# Fitting a minibinder to a Bacteroidota metal-binding protein

The target is a metal-binding protein from Bacteroidota, possibly a single domain of it. Its site is largely helical, with hydrophobic side chains beside polar and charged ones.

Target sequence: MDDKDLYSDHDISIMKNAADSLNRNNDRIQEIIEFAKISNIKIIGIAHCTTFTKQANQLRTFLELAGFTVEQVNCKIGKVPFSDLVPNYKGISCNPAGQAHYLEEKNTELNIMMGLCLGHDLIFNAKSKAPVTPLIVKDRKLNHHSIEKLDSSDS

Starting binder, 89 residues: SNRRRERIKFLVMTVGLIGRYVREGEPEERIRELFEVAADEAKKLRRLPPEVYREVEKELKEIVKEVESMKKEVREAGREALKEVRKLN

The predicted pose of the binder on its target:
């Protein structure tokens, strides 16, 4: 079996578009913008935790300035009581499945995941119809810079 | 200073986007959010080049007038954005 046989035509187009959008002077947001342009993507979704509403609004602004239609949905969509999912749990649950459903109904072609909690990100990834790329990984202790735990610090 | 130049560019373009969205009749909630984005970006800066300041302040002042017929939350967000931009003189 040859490793190239693991790739569908769709996968190969992603690999090509990723390669063609490379620019070492671009940050990650600009990389996403260039990839989306080269891929002829018009509608981008943002699925985020409510903690990142401010950052999601800024990301949406970058994308709208770049000419994309943007659909944005936070984790409290549907105001789902937690007790509906897990008996005797209180409050309004995060709703990653609802975020995926909402973005599917809006026909997004690429979804950006911003800081969903562990587990919620797994559900969103599994249920999203469009390809998913993360921008922020939630790590409250390390201000969302989990790489700091892995870097040596000998002060 | 590359980051400062990019922040200035983003602020200028955001103010332009607000003006466009107001004229196009985009939802008031999105206009309110964009005012907040502009205010937050202005808070990350200390000063604008004088010619940029004059252009941004003038444009944002006109937008604030144009949204006076909108909901209270939108009007307040616009005035806050203008206040923050004016600190960059």
């Amino acid at each position: 079996m040859d490793d190239k046989d693991l790739y569908s035509d769709h996968d190969i187009s992603i690999m090509k578009n990723a390669a063609d959008s490379l620019n070492r002077n671009n940050d990650r947001i600009q990389e996403i913008i260039e990839f989306a342009k080269i891929s002829n993507i018009k509608i981008i979704g943002i699925a985020h935790c409510t903690t990142f509403t401010k950052q999601a609004n800024q990301l949406r602004t970058f994308l709208e300035l770049a000419g994309f239609t943007v659909e944005q949905v936070n984790c409290k969509i549907g105001k789902v009581p937690f007790s509906d999912l897990v008996p005797n749990y209180k409050g309004i649950s995060c709703n990653p499945a609802g975020q995926a459903h909402y973005l599917e109904e809006k026909n997004t072609e690429l979804n950006i995941m911003m800081g969903l909690c562990l587990g919620h990100d797994l559900i969103f990834n599994a249920k999203s119809k469009a390809p998913v790329t993360p921008l922020i990984v939630k790590d409250r202790k390390l201000n969302h810079h989990s790489i700091e735990k892995l870097d040596s610090s000998d002060s | 200073s590359n980051r400062r130049r990019e922040r200035i560019k983003f602020l200028v373009m955001t103010v332009g986007l607000i003006g466009r969205y107001v004229r196009e009749g985009e939802p008031e909630e999105r206009i309110r959010e964009l005012f907040e984005v502009a205010a937050d970006e202005a808070k990350k800066l200390r000063r604008l080049p004088p010619e940029v300041y004059r252009e941004v302040e003038k444009e944002l002042k006109e937008i604030v007038k144009e949204v006076e017929s909108m909901k209270k939350e939108v009007r307040e967000a616009g005035r806050e954005a203008l206040k923050e931009v004016r600190k960059l003189n």

The binder's first helix lies against target T61, F62, E64 and L65, while its second meets target N57, Q58, R60, T61 and E64. All structures and binding outcomes here are computed, not measured. Each candidate adds a mutation to the template, the best design so far.

## R30Y

Problem: Can you tell whether R30Y, in the binder's second helix, improves or worsens predicted binding?

Solution: It worsens it greatly. Binder R30 forms a salt bridge with target E64, hydrogen-bonds to T61 and rests against R60 despite their like charges. With tyrosine, the binder cannot be placed reliably, plausibly because a rigid, neutral ring cannot reproduce arginine's bonds.

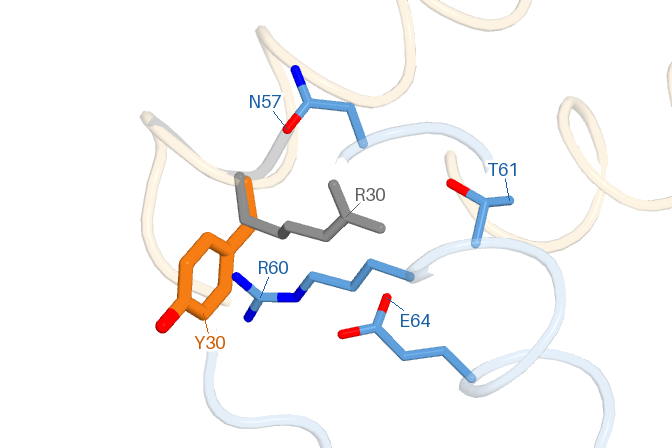
R30Y laid onto the earlier pose, with the old side chain gray, the new one orange, and target N57, R60, T61 and E64 blue. Throughout, dashed lines are the polar contacts of just the one model drawn; some don't hold up in repeat predictions, and the text doesn't count them.

## R30M

Problem: Is the R30M candidate predicted to outperform the template?

Solution: No, it underperforms badly. Methionine settles against target N57 and gives up arginine's polar bonds. The pose shifts, taking binder F10 off target T61 and F62 and bringing binder R20 near the positive target R60. A flexible chain alone apparently cannot replace arginine.

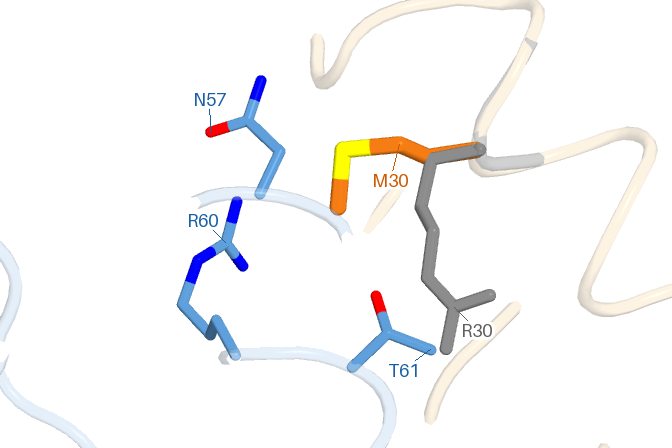
R30M with target N57, R60 and T61, the old binder laid onto the new pose.

## L34I

Problem: Does L34I, in the second helix, leave predicted binding intact?

Solution: Yes, and it improves it. Leucine packs against target T61, whereas isoleucine only grazes T61 and E64. Moving the branch nearer the backbone may let neighbors settle better, though the contacts alone do not explain the gain. L34I joins the template.

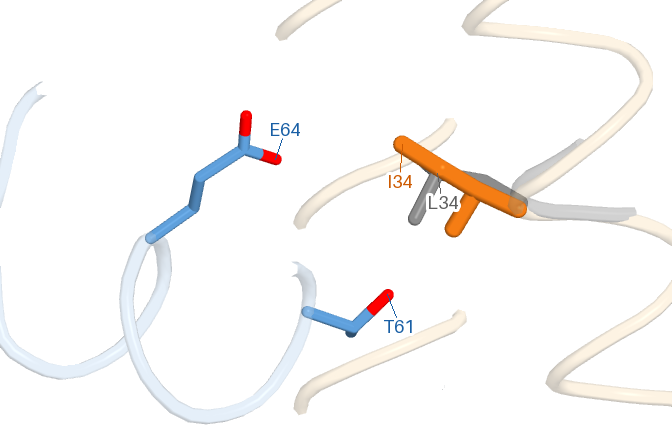
L34I beside target T61 and E64.

## E55K

Problem: Would E55K, in the third helix, be expected to make binding worse or better?

Solution: Much worse. Neither side chain keeps contact with the target, yet binder T14 loses its packing against target T61. The charge reversal may act indirectly, by a route that is unclear.

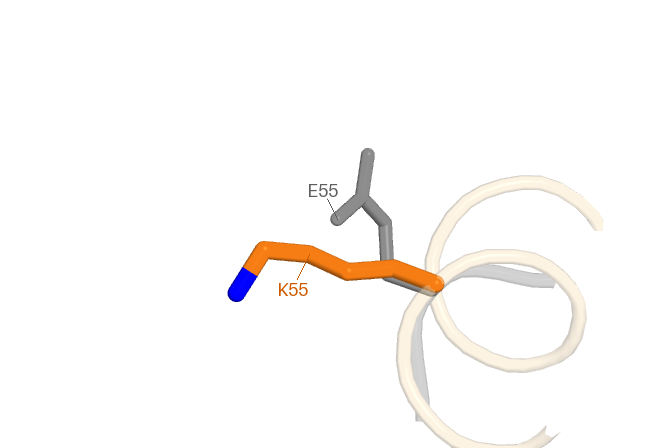
E55K, with no target residue close enough to draw.

## F10M

Problem: Determine whether predicted binding rises after F10M, in the first helix.

Solution: No, it falls steeply. Phenylalanine spans target T61, F62 and L65, while methionine holds only F62, and binder T14 also leaves target T61. A slender chain seems unable to cover this patch as the broad ring does.

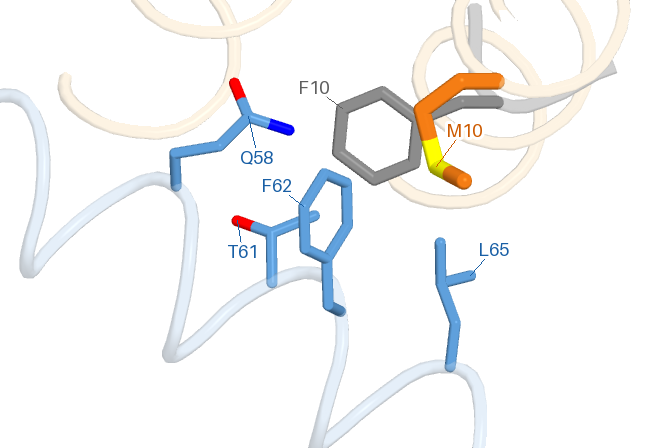
F10M among target Q58, T61, F62 and L65.

## D40E

Problem: Does D40E, in the second helix, improve or worsen modelled binding?

Solution: It worsens it sharply. Glutamate keeps the negative charge and adds a methylene group, and both side chains merely brush target K54. These contacts leave so large a loss unexplained.

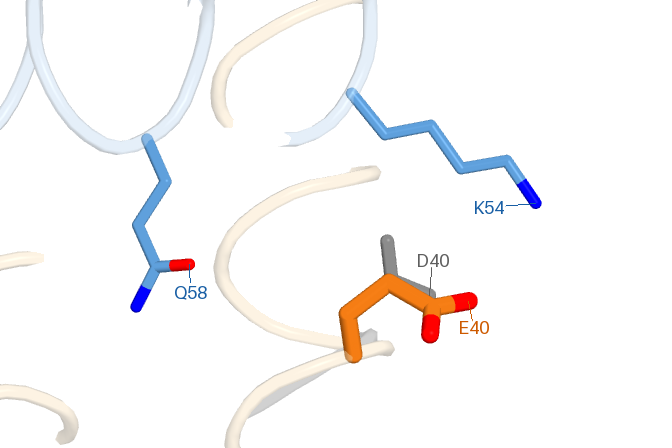
D40E near target K54 and Q58.

## D40T

Problem: Is it fair to say that D40T beats the template in predicted binding?

Solution: No, it falls far behind. Threonine removes the charge and trades a glancing contact with target K54 for one with Q58, while binder T14 comes off target T61. Since glutamate also fares poorly, aspartate's particular geometry may matter beyond its charge.

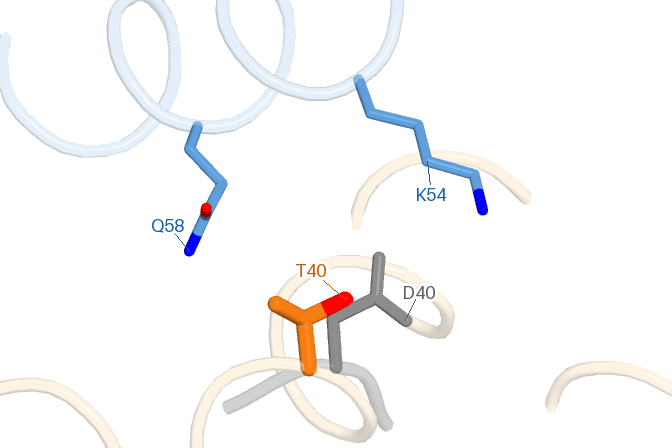
D40T near target K54 and Q58.

## T14M

Problem: Does modelled binding survive T14M, in the first helix?

Solution: No, it is severely impaired. The small threonine sits against target T61, and with methionine no dependable bound arrangement emerges. The likely reading is that the space here is too tight for a longer chain.

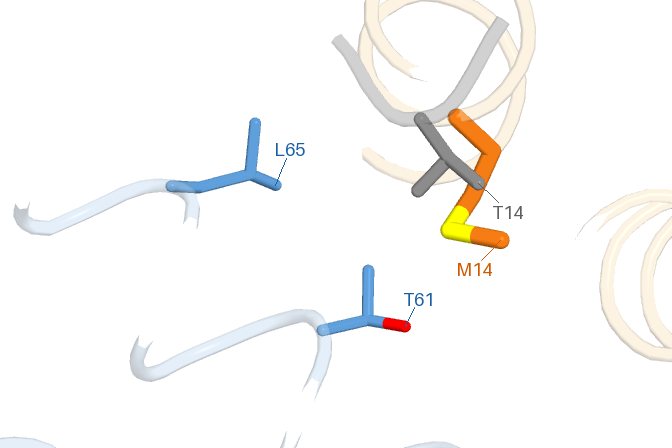
T14M facing target T61 and L65.

## M13V

Problem: Would M13V, also in the first helix, make predicted binding worse or better?

Solution: Far worse. Methionine leans on target L65, but the valine candidate has no trustworthy placement. Valine is short and branches at its beta carbon, so it may fall short of L65 or unsettle the helix.

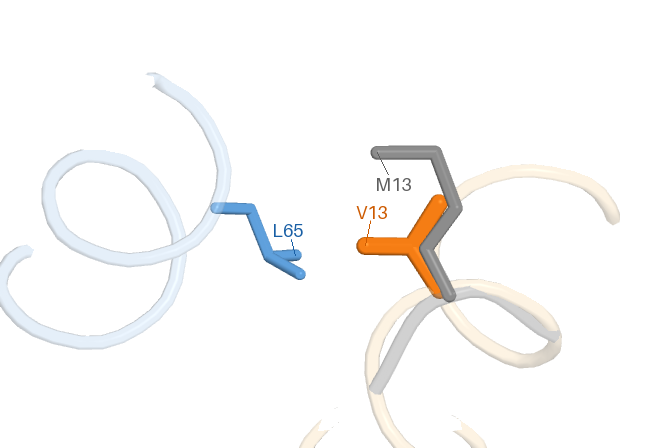
M13V laid onto the earlier pose, beside target L65.

## F10Y

Problem: Decide whether computed binding rises after F10Y.

Solution: No, it drops a long way. Tyrosine retains the ring's contacts with target T61, F62 and L65 and hydrogen-bonds to the Q58 backbone, while binder D40 now packs against target K54. However, binder T14 loses target T61. Accommodating the hydroxyl may cost more in fit than the new bond returns.

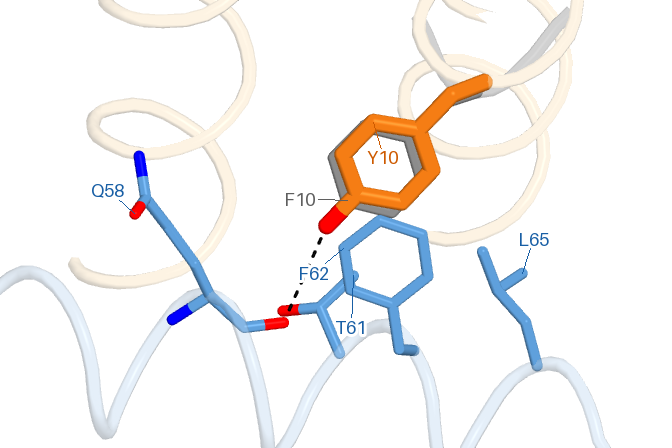
F10Y among target Q58, T61, F62 and L65.

## M13E

Problem: Can you say whether M13E improves or worsens predicted binding?

Solution: It improves it. Glutamate lies against target L65 as methionine does. Both are longer than valine and unbranched at the beta carbon, which probably preserves the packing. The carboxylate may suit a partly exposed position, though no new contact explains the gain. M13E joins L34I in the template.

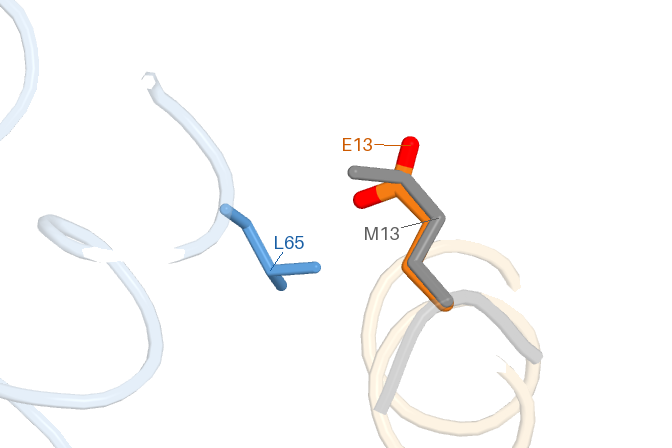
M13E beside target L65.

## E55K with E13 in place

Problem: Is E55K predicted to outperform the template now that it carries M13E?

Solution: No, performance is on par. Binder position 55 again makes no lasting target contact with either side chain. The contrast with its earlier heavy loss suggests that a mutation's computed effect can depend on the rest of the sequence. The template keeps E55.

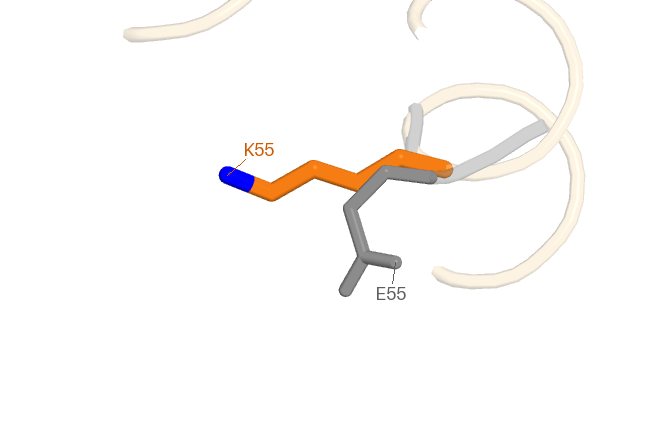
E55K, with no target residue within drawing range.

## E33K

Problem: Does E33K, in the second helix, leave predicted binding intact?

Solution: No, it impairs it. Glutamate rests against target N57, which lysine only skims. Besides loosening that contact, a positive charge may be unwelcome near target R60.

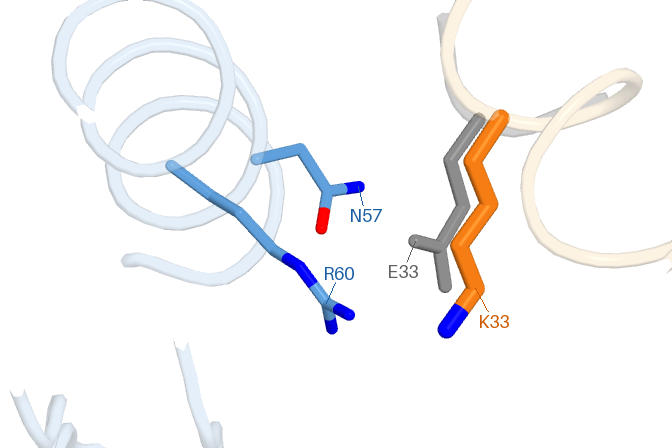
E33K near target N57 and R60.

## I63V

Problem: Would I63V, in the third helix, make modelled binding worse or better?

Solution: Neither; it stays about level. Neither residue steadily engages the target, and the binder appears to tolerate a slightly smaller hydrophobic side chain here. The template keeps I63.

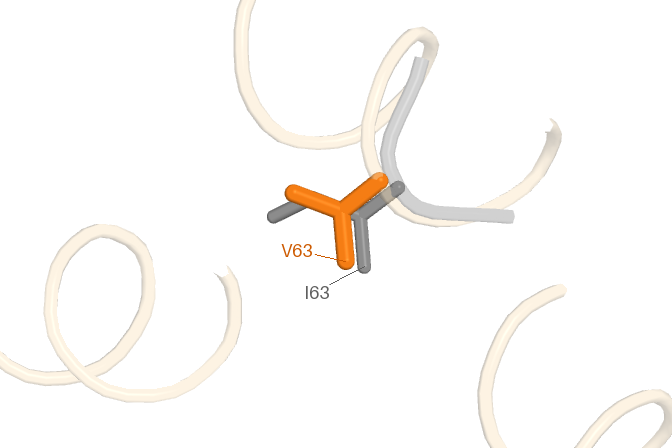
I63V, with no target residue near enough to show.

## L17V

Problem: Determine whether predicted binding rises after L17V, in the first helix.

Solution: No, it falls heavily. Leucine makes a hydrophobic contact with target L65, and with valine the binder's position becomes uncertain. As at binder position 13, shorter reach or a weaker helix could be responsible.

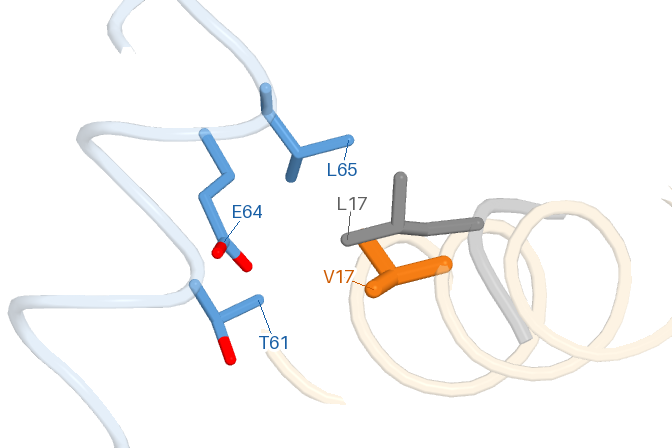
L17V with target T61, E64 and L65.

## E26R

Problem: Can you tell whether E26R, in a binder loop, improves or worsens predicted binding?

Solution: It improves it. Neither glutamate nor arginine holds a stable target contact, so the interface offers no direct explanation. The reversed charge might influence the loop or longer-range electrostatics. E26R enters the template.

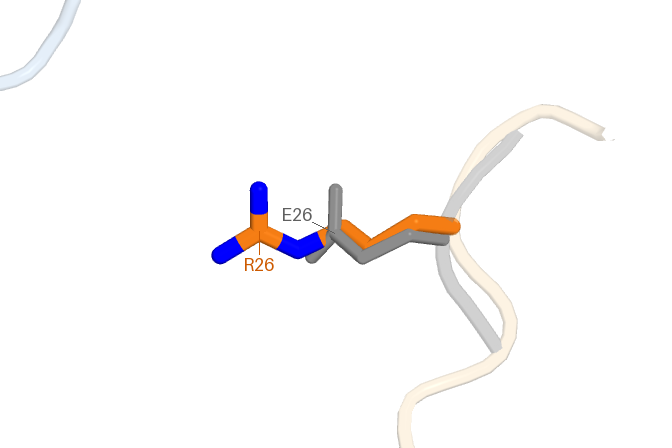
E26R, with no target residue close enough to draw.

## The resulting design

The best design carries L34I, M13E and E26R. It is predicted to bind far better than the start, and its interface is modelled with confidence.

Final sequence: SNRRRERIKFLVETVGLIGRYVREGRPEERIREIFEVAADEAKKLRRLPPEVYREVEKELKEIVKEVESMKKEVREAGREALKEVRKLN

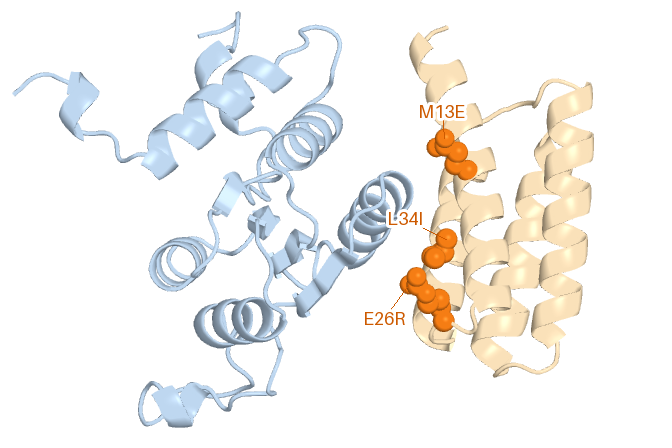
The whole final complex, with the target pale blue, the binder pale orange and the mutated side chains as orange spheres.

## What this target wants

The predictions favor a close fit around target T61, F62 and L65. On the binder's first helix, that means phenylalanine at 10, a small threonine at 14, leucine at 17 and a side chain with reach at 13, preferably glutamate. Every candidate seen to lose the contact between binder T14 and target T61 fares much worse, although that does not establish cause.

On the polar side, they favor binder R30 bonding to target E64 and T61, binder E33 against target N57, isoleucine at binder 34 and aspartate at 40. In the final model, binder Y21 and E41 hydrogen-bond to target E64 and Q58 respectively, and binder V37 lies across target N57, Q58 and T61, but no candidate tests these positions. Away from the interface, arginine is preferred at binder 26.

The predictions disfavor valine at binder 13 or 17, methionine at 14, methionine or tyrosine at 10 or 30, lysine at 33, and glutamate or threonine at 40. Lysine at 55 is neutral at best. Even an added hydroxyl or methylene can be costly, so chemical similarity is no assurance that a mutation will suit this site.